Substitutions in a minibinder against H/ACA ribonucleoprotein complex subunit 2

The target is H/ACA ribonucleoprotein complex subunit 2 from Tylenchina, part of the assembly that converts uridine to pseudouridine in RNA.

Target sequence: MARGENEAMDVSTASVGVDSDKVDYQELCEHVNEIAQPLASKKLAKKITKLVKKAAEAKGMKQGVADVHREIRKFKDDEKAIIILAGNVYPIDVYSHVPALCEEKGLPYAFVPSKEMLGKACGHKRNAVLVFIKKNESYEELFDEVSEAIGNLTIDVATS

The binder is a helical minibinder of 81 residues, with this starting sequence: NERVSVLLIFTVRAARRGNVEARRKHLAQAIEAARETGDPRLERRVLGLQGTDDKEMRRRIFSILEDLFRADLAALGLHHQ

Co-folded model of the target and the binder:
């Protein structure tokens, strides 16, 4: 759909904007790759994007596969971090080692459905594939809230 | 080799959560997928995951996936060496 004006009206027209946001999020979730678990709910994704924005402003995050991989490698057991990945990234091989490393190190990680959404949260127009967020006093409460919520998510390990 | 990567991720997730049946199922599928690649080193490494405990399995799977990622980078841009 190239034309937002034909289907989507100004969000100031109320319920159409709300319904479009819900449909858009659910539709985004339908296009994620095979390993995009745990996938954030719309509500959790809003908290994640707020956290990413705060971390970017506080210089408490890294993005990009090489930089995130480096941060996870040097991550110490007494440190706290969250990894957020975008679920519509192909091919999966560009970052499949990152979820595995998170599982190996016990780092909380979650997917948001869209690299465009994650990039916007970072404060850029360009896409973001994954981010590494260190715990920081500037956003400590939100960090802890998101980390706990991610820890409560379930992964369907019986997938094929 | 994307299929191997997916199945190894599924194996790690099952191992982390203590699901012995899913771990065994996904690892068996990963071994079969590794054979289909025709890469004997990859097959040997994936086969070697059998019999490891969950923590060692997760560590080794990460190493396999990291090597697969680095091999893809080398194939695309040899001047990164």
């Amino acid at each position: 759909m190239a034309r937002g004006e034909n289907e989507a009206m100004d969000v100031s027209t109320a319920s159409v904007g709300v319904d479009s946001d819900k449909v858009d999020y659910q539709e985004l979730c339908e296009h994620v790759n095979e390993i995009a678990q745990p996938l954030a709910s719309k509500k959790l994704a809003k908290k994640i994007t707020k956290l990413v924005k705060k971390a970017a402003e506080a210089k408490g995050m890294k993005q990009g596969v090489a930089d995130v991989h480096r941060e996870i490698r040097k991550f110490k057991d007494d440190e706290k971090a969250i990894i957020i990945l975008a679920g519509n990234v192909y091919p999966i091989d560009v970052y499949s080692h990152v979820p595995a490393l998170c599982e190996e190190k016990g780092l909380p990680y979650a997917f948001v459905p869209s690299k465009e959404m994650l990039g916007k949260a970072c404060g850029h127009k360009r896409n973001a594939v994954l981010v590494f967020i260190k715990k920081n006093e500037s956003y400590e409460e939100l960090f802890d809230e998101v980390s706990e919520a991610i820890g409560n998510l379930t992964i369907d390990v019986a997938t094929s | 080799n994307e299929r191997v990567s997916v199945l190894l991720i599924f194996t790690v997730r099952a191992a982390r959560r203590g699901n012995v049946e899913a771990r065994r199922k996904h690892l068996a599928q990963a071994i079969e997928a590794a054979r289909e690649t025709g890469d004997p080193r990859l097959e040997r490494r994936v086969l070697g995951l059998q019999g490891t405990d969950d923590k060692e399995m997760r560590r080794r799977i990460f190493s396999i996936l990291e090597d697969l990622f680095r091999a893809d980078l080398a194939a695309l841009g040899l001047h990164h060496q």

The site centres on the target's helical stretch from Ile92 to Glu104, where hydrophobic side chains and His97 lie between the acidic Asp93 and Glu103. Around it are a helix bearing Val65, His69 and Arg73, the loop from Glu34 to Gln37, and the tail from Ile155 onward. The binder faces this surface mainly with helices 1 and 4.

All complexes here are modelled, and the binding outcomes are predictions drawn from them rather than measurements. Each step is made on, and compared with, the best design so far, called the template.

1. With R16N, predicted affinity for the target is maintained. Arg16 in binder helix 1 rests against target Glu103, and the shorter asparagine hydrogen bonds to that residue's side chain and backbone. Binder Glu66 meanwhile loses its hydrogen bond to target His69. The exchange appears even, and the template stays.

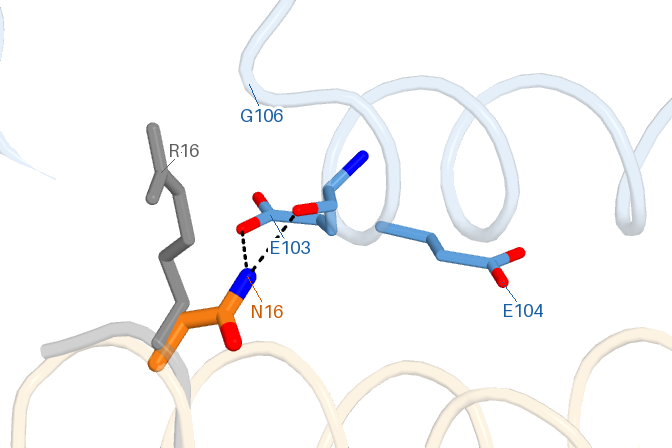
R16N, with the old side chain in gray, the new one in orange, and target Glu103, Glu104 and Gly106 in blue. These views use one predicted model apiece and draw its polar contacts as dashes; the text goes by what most predictions agree on, which may be fewer bonds.

2. The computed effect of V6H on binding is detrimental. Val6 in helix 1 lies against target Glu34 and Ile35, whereas histidine keeps Glu34 but trades Ile35 for Ile92. A polar ring probably suits Ile35 less well than a compact aliphatic group does. Valine is retained.

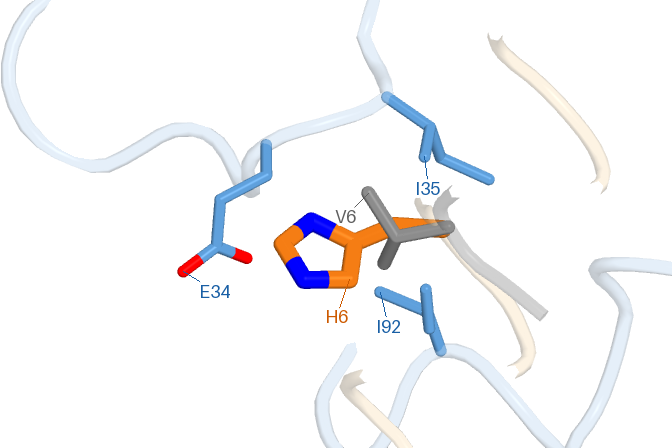
V6H beside target Glu34, Ile35 and Ile92.

3. R13P likely makes a far poorer binder than the template. From helix 1, Arg13 hydrogen bonds to target Tyr109 and the backbone of Ile35 and Gln37, while lying along Gln37, Glu103 and Ile155. The variant cannot be placed reliably on the target and is dropped. Proline can donate none of those bonds and presumably distorts the helix too.

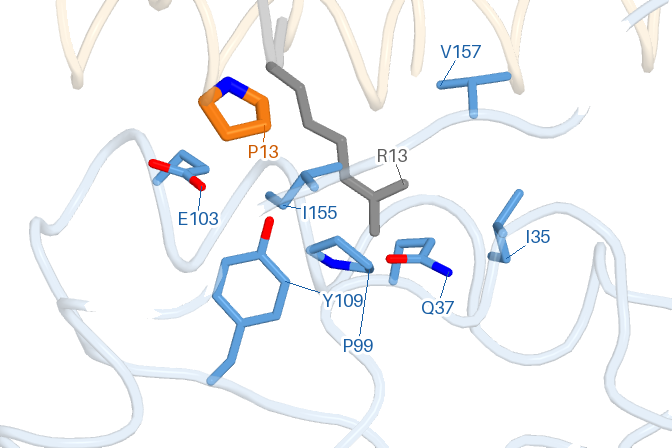
R13P with target residues including Ile35, Gln37, Glu103, Tyr109 and Ile155.

4. The F69H variant shows better predicted binding. Phe69 in binder helix 4 contacts target Val65, Val94 and His97. Histidine gives up Val65 but keeps the other two and hydrogen bonds to the backbone of target Asp93 and Val94, suggesting that this spot rewards a ring with polar atoms. Binder Glu2 and Val6 also pick up target Pro91 and Ile92, respectively. This becomes the template.

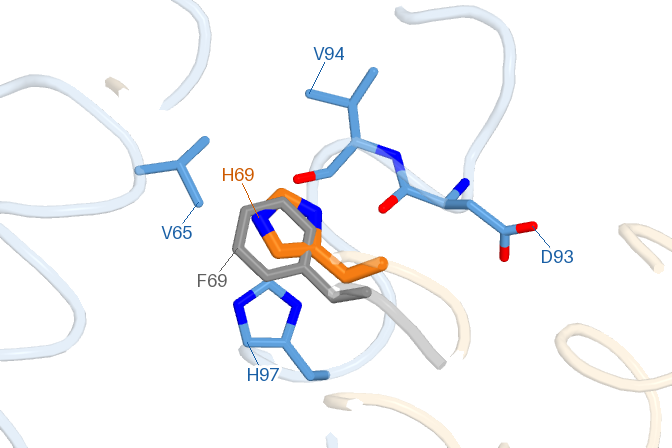
F69H among target Val65, Asp93, Val94 and His97.

5. After E66N, the binder is expected to bind the target much less readily. Glu66 in helix 4 leans on target His69 and forms a salt bridge with target Arg73. Asparagine, shorter and neutral, holds no lasting contact, so the lost charge pair is a plausible cause. Glutamate stays.

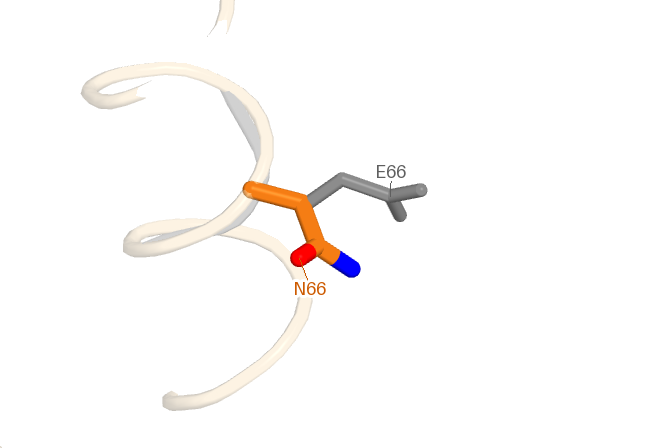
E66N, with the old binder laid onto the new pose and no target residue near enough to draw.

6. With Q81M, modelled affinity is essentially maintained. The binder's last residue only grazes target Ala66 as glutamine and has no stable partner as methionine, so it probably contributes little either way. The template is unchanged.

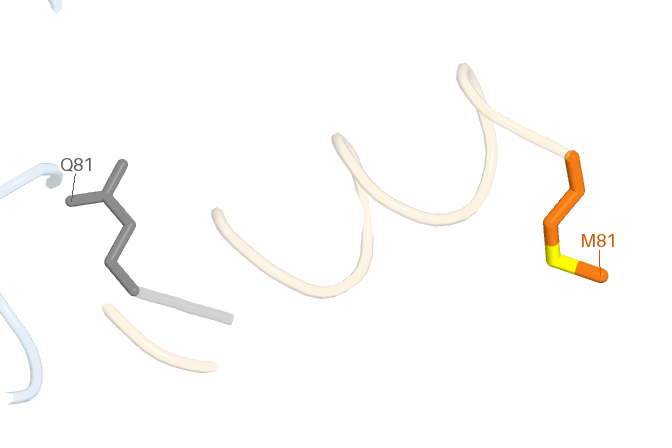
Q81M, with the old binder superposed on the new pose and no target residue within drawing range.

7. The predicted effect of L65K is strongly detrimental. Leu65 in helix 4 sits against target His97. Lysine keeps that contact, reaches target Ala100, hydrogen bonds to Ser96 and pairs with Asp93, so the contacts alone do not explain the loss. Burying a charge may cost more than those bonds repay. Leucine is kept.

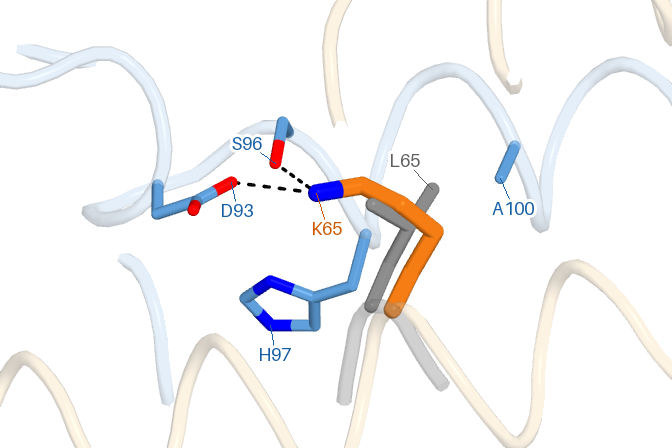
L65K with target Asp93, Ser96, His97 and Ala100.

8. E66Y is predicted to give a far poorer binder than the template. Tyrosine keeps neither the salt bridge to target Arg73 nor the contact with target His69. The pose shifts, and binder Ser5 loses its hydrogen bond to target Asp93. Two quite different neutral replacements now point to a need for the carboxylate, which stays.

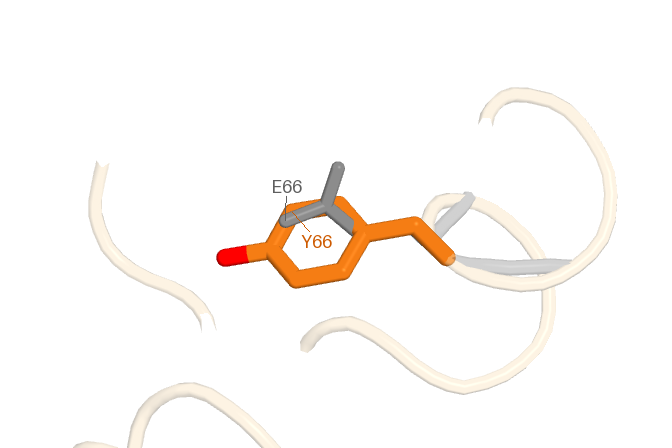
E66Y, with the old binder laid onto the new pose and no target residue close enough to show.

9. The variant with F62Y and L65R shows much poorer computed binding. In the template, Phe62 of helix 4 touches target Arg73, His97, Ala100 and Leu101, and Leu65 touches His97. The variant has no trustworthy pose and is set aside. Both substitutions bring polar groups to a largely hydrophobic patch; arginine recalls the lysine of step 7, but the blame cannot be divided.

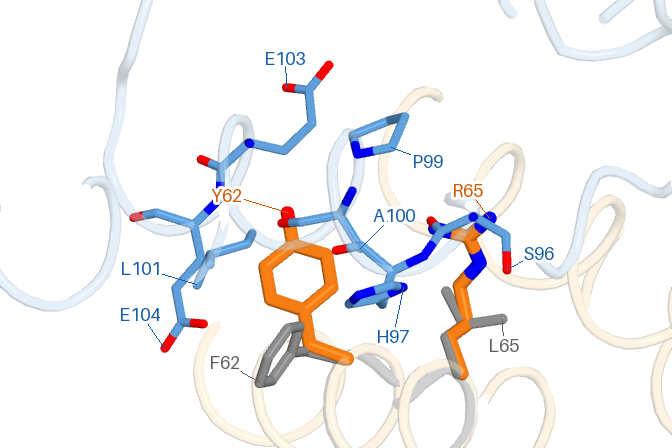
F62Y and L65R laid onto the earlier design's pose, with target residues including Ser96, His97, Ala100 and Leu101.

10. Carrying R60L and L68M, the binder is expected to bind about as before. Both lie in helix 4. Position 60 has no persistent target contact with either side chain, and Met68 merely brushes target Asp93, which leucine did not engage. Both seem peripheral, and neither substitution is carried forward.

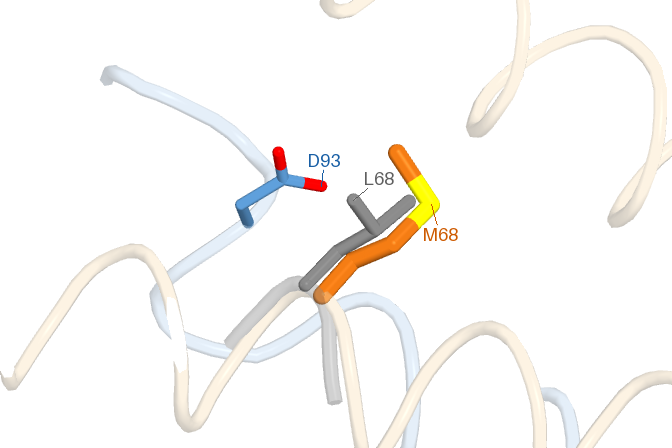
L68M near target Asp93.

11. With R58M, predicted affinity improves. In the template, Arg58 of helix 4 hardly reaches target Glu104, whereas methionine settles against it. An arginine near a glutamate looks attractive, but this one makes no salt bridge in the template, and a flexible nonpolar chain may cover the glutamate's methylenes better. Met58 joins the template.

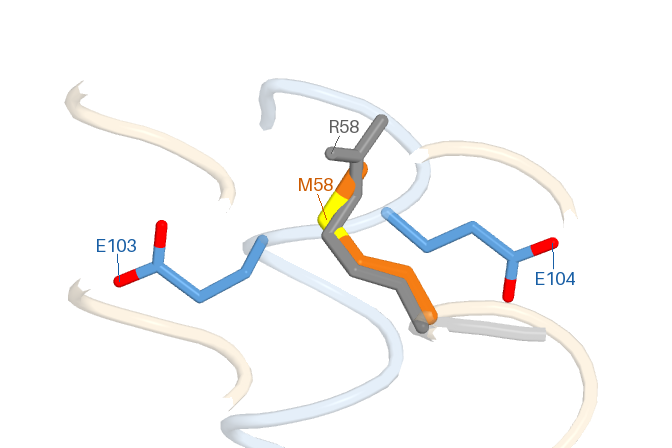
R58M beside target Glu103 and Glu104.

12. The modelled effect of A14Y with M58R is severely detrimental. Ala14 in helix 1 skims target Val157, while tyrosine hydrogen bonds to the backbone of target Ile155. Binder Asn19 and His26 both lose hold of Val157, and Arg58 again scarcely meets target Glu104. The reversion undoes step 11, and the size of the drop suggests that the bulky tyrosine also disturbs the target's tail. The template stands.

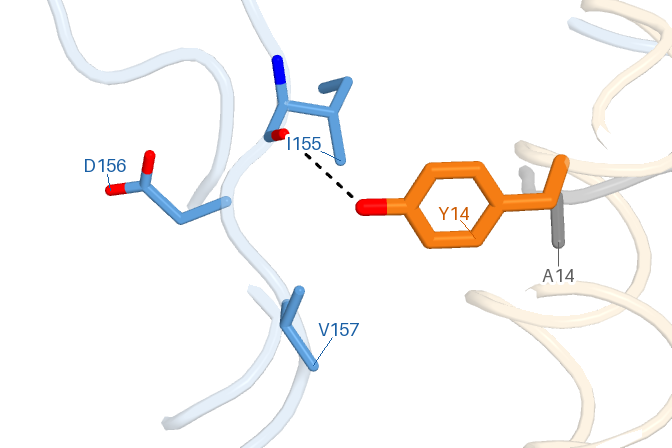
A14Y with target Ile155, Asp156 and Val157.

13. H69L in the binder likely gives poorer binding than the template. Leucine still touches target Val94 but loses His97 and the backbone hydrogen bonds to Asp93 and Val94. Histidine, which stays, has now outranked two nonpolar residues here, supporting the idea that its hydrogen bonds matter.

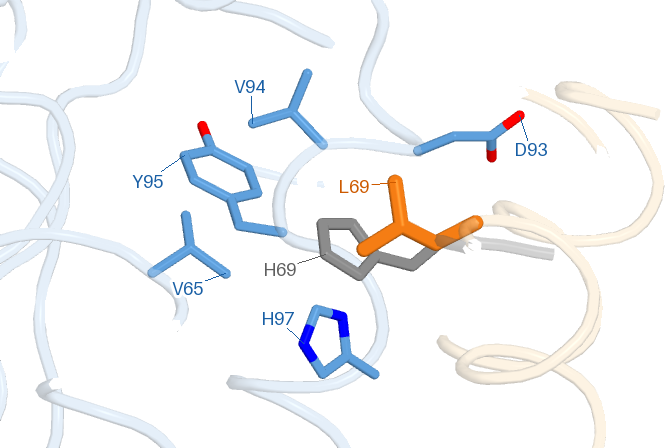
H69L among target Val65, Asp93, Val94, Tyr95 and His97.

14. The variant with V6W and L65S shows far poorer predicted binding. Tryptophan keeps valine's contacts with target Glu34, Ile35 and Ile92. Leu65 lay against target Ser96 and His97, whereas serine only grazes His97 and Ala100. Lost hydrophobic packing would fit the earlier results at position 65, though tryptophan's bulk may also contribute. Neither is kept.

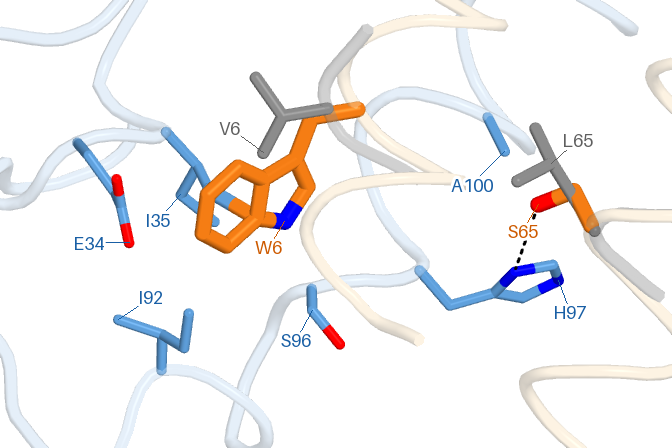
V6W and L65S, with the old binder laid onto the new pose, near target Glu34, Ile35, Ile92, Ser96, His97 and Ala100.

15. After S5T, the binder is predicted to bind much as before. In helix 1, serine and threonine alike touch target Ile92 and hydrogen bond to Asp93. The shared hydroxyl probably accounts for the tie, and the template keeps serine.

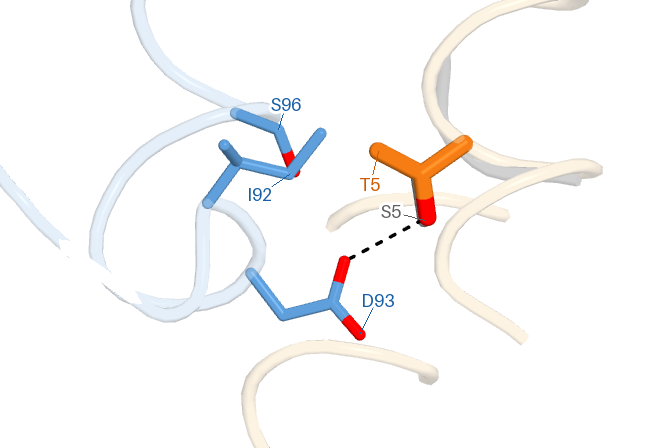
S5T beside target Ile92, Asp93 and Ser96.

16. With R59V, computed affinity holds roughly steady. Arg59 in helix 4 makes only glancing contact with target Glu104, and valine fits against it more closely. The contacts do not explain why a similar change helped at position 58 but not here. Arg59 remains.

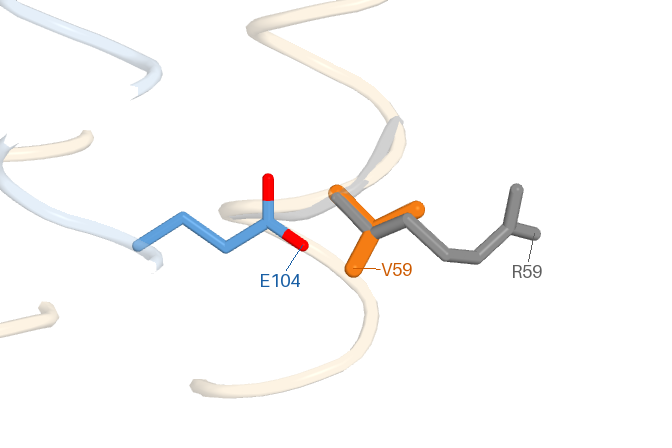
R59V next to target Glu104.

17. The predicted effect of F10Y is neutral. Either ring in helix 1 rests on target Ser160, and tyrosine adds a hydrogen bond to the backbone of target Glu34. That bond may simply replace one to water. The template does not change.

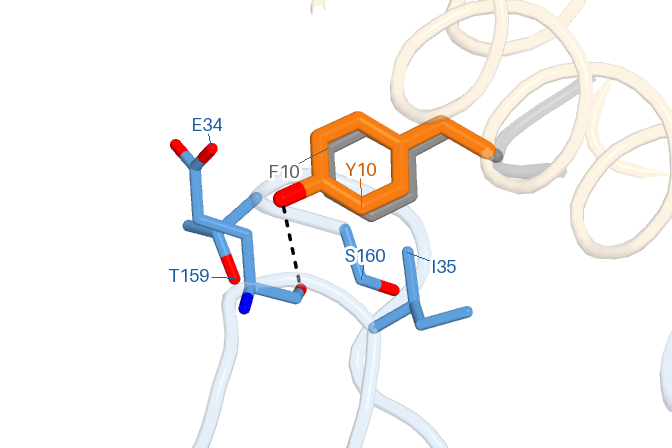
F10Y with target Glu34, Ile35, Thr159 and Ser160.

18. F62V with D72A likely makes a better binder than the template. In helix 4, Phe62 contacted target His69, His97 and Leu101, and the smaller valine sits on Ala100 and Leu101. Alanine keeps position 72 against target Asp93 while removing an acid beside an acid. Binder Glu2 gains a hydrogen bond to the Asp93 backbone, though its own charge comes close to that residue's. A better fit at 62 or less repulsion at 72 could be responsible, as neither is tested alone. Both are carried forward.

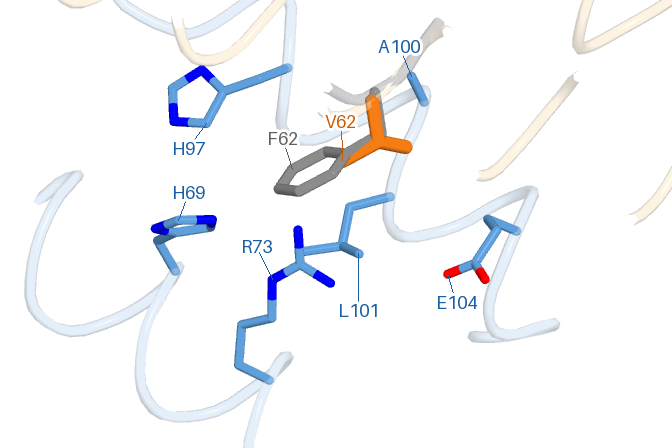
F62V with target residues including His69, His97, Ala100 and Leu101.

The best design overall comes from step 18. It combines R58M, F62V, F69H and D72A, has a confidently modelled interface, and is predicted to bind far better than the start.

Final sequence: NERVSVLLIFTVRAARRGNVEARRKHLAQAIEAARETGDPRLERRVLGLQGTDDKEMMRRIVSILEDLHRAALAALGLHHQ

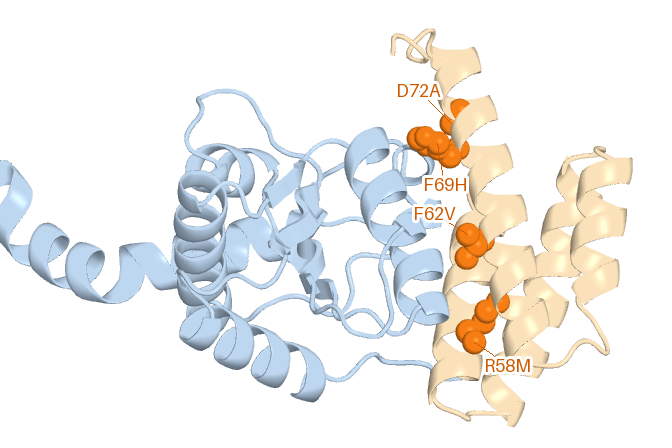
The final complex, with the target in pale blue, the binder in pale orange, and the side chains that differ from the start as orange spheres.

Against this target, the predictions favor hydrophobic packing flanked by well-placed polar groups. On binder helix 4, that means leucine at 65 against target His97, glutamate at 66 paired with target Arg73, and histidine at 69 bonding to the target backbone at Asp93 and Val94. Methionine is preferred to arginine at 58, and Val62 and Ala72 are favored as a pair. On helix 1, the models favor a compact aliphatic residue at 6 and keeping Arg13, with its hydrogen bonds to the target's loop and Tyr109, although only proline was tried in its place. Binder positions 5, 10, 16, 59, 60, 68 and 81 tolerate the substitutions tried.

The predictions argue against proline within helix 1, a charged or polar residue at 65, loss of the acid at 66, a purely nonpolar residue at 69 and, less certainly, bulk at 14. Extra hydrogen bonds or salt bridges do not by themselves improve predicted binding; the side chain also has to suit its surroundings.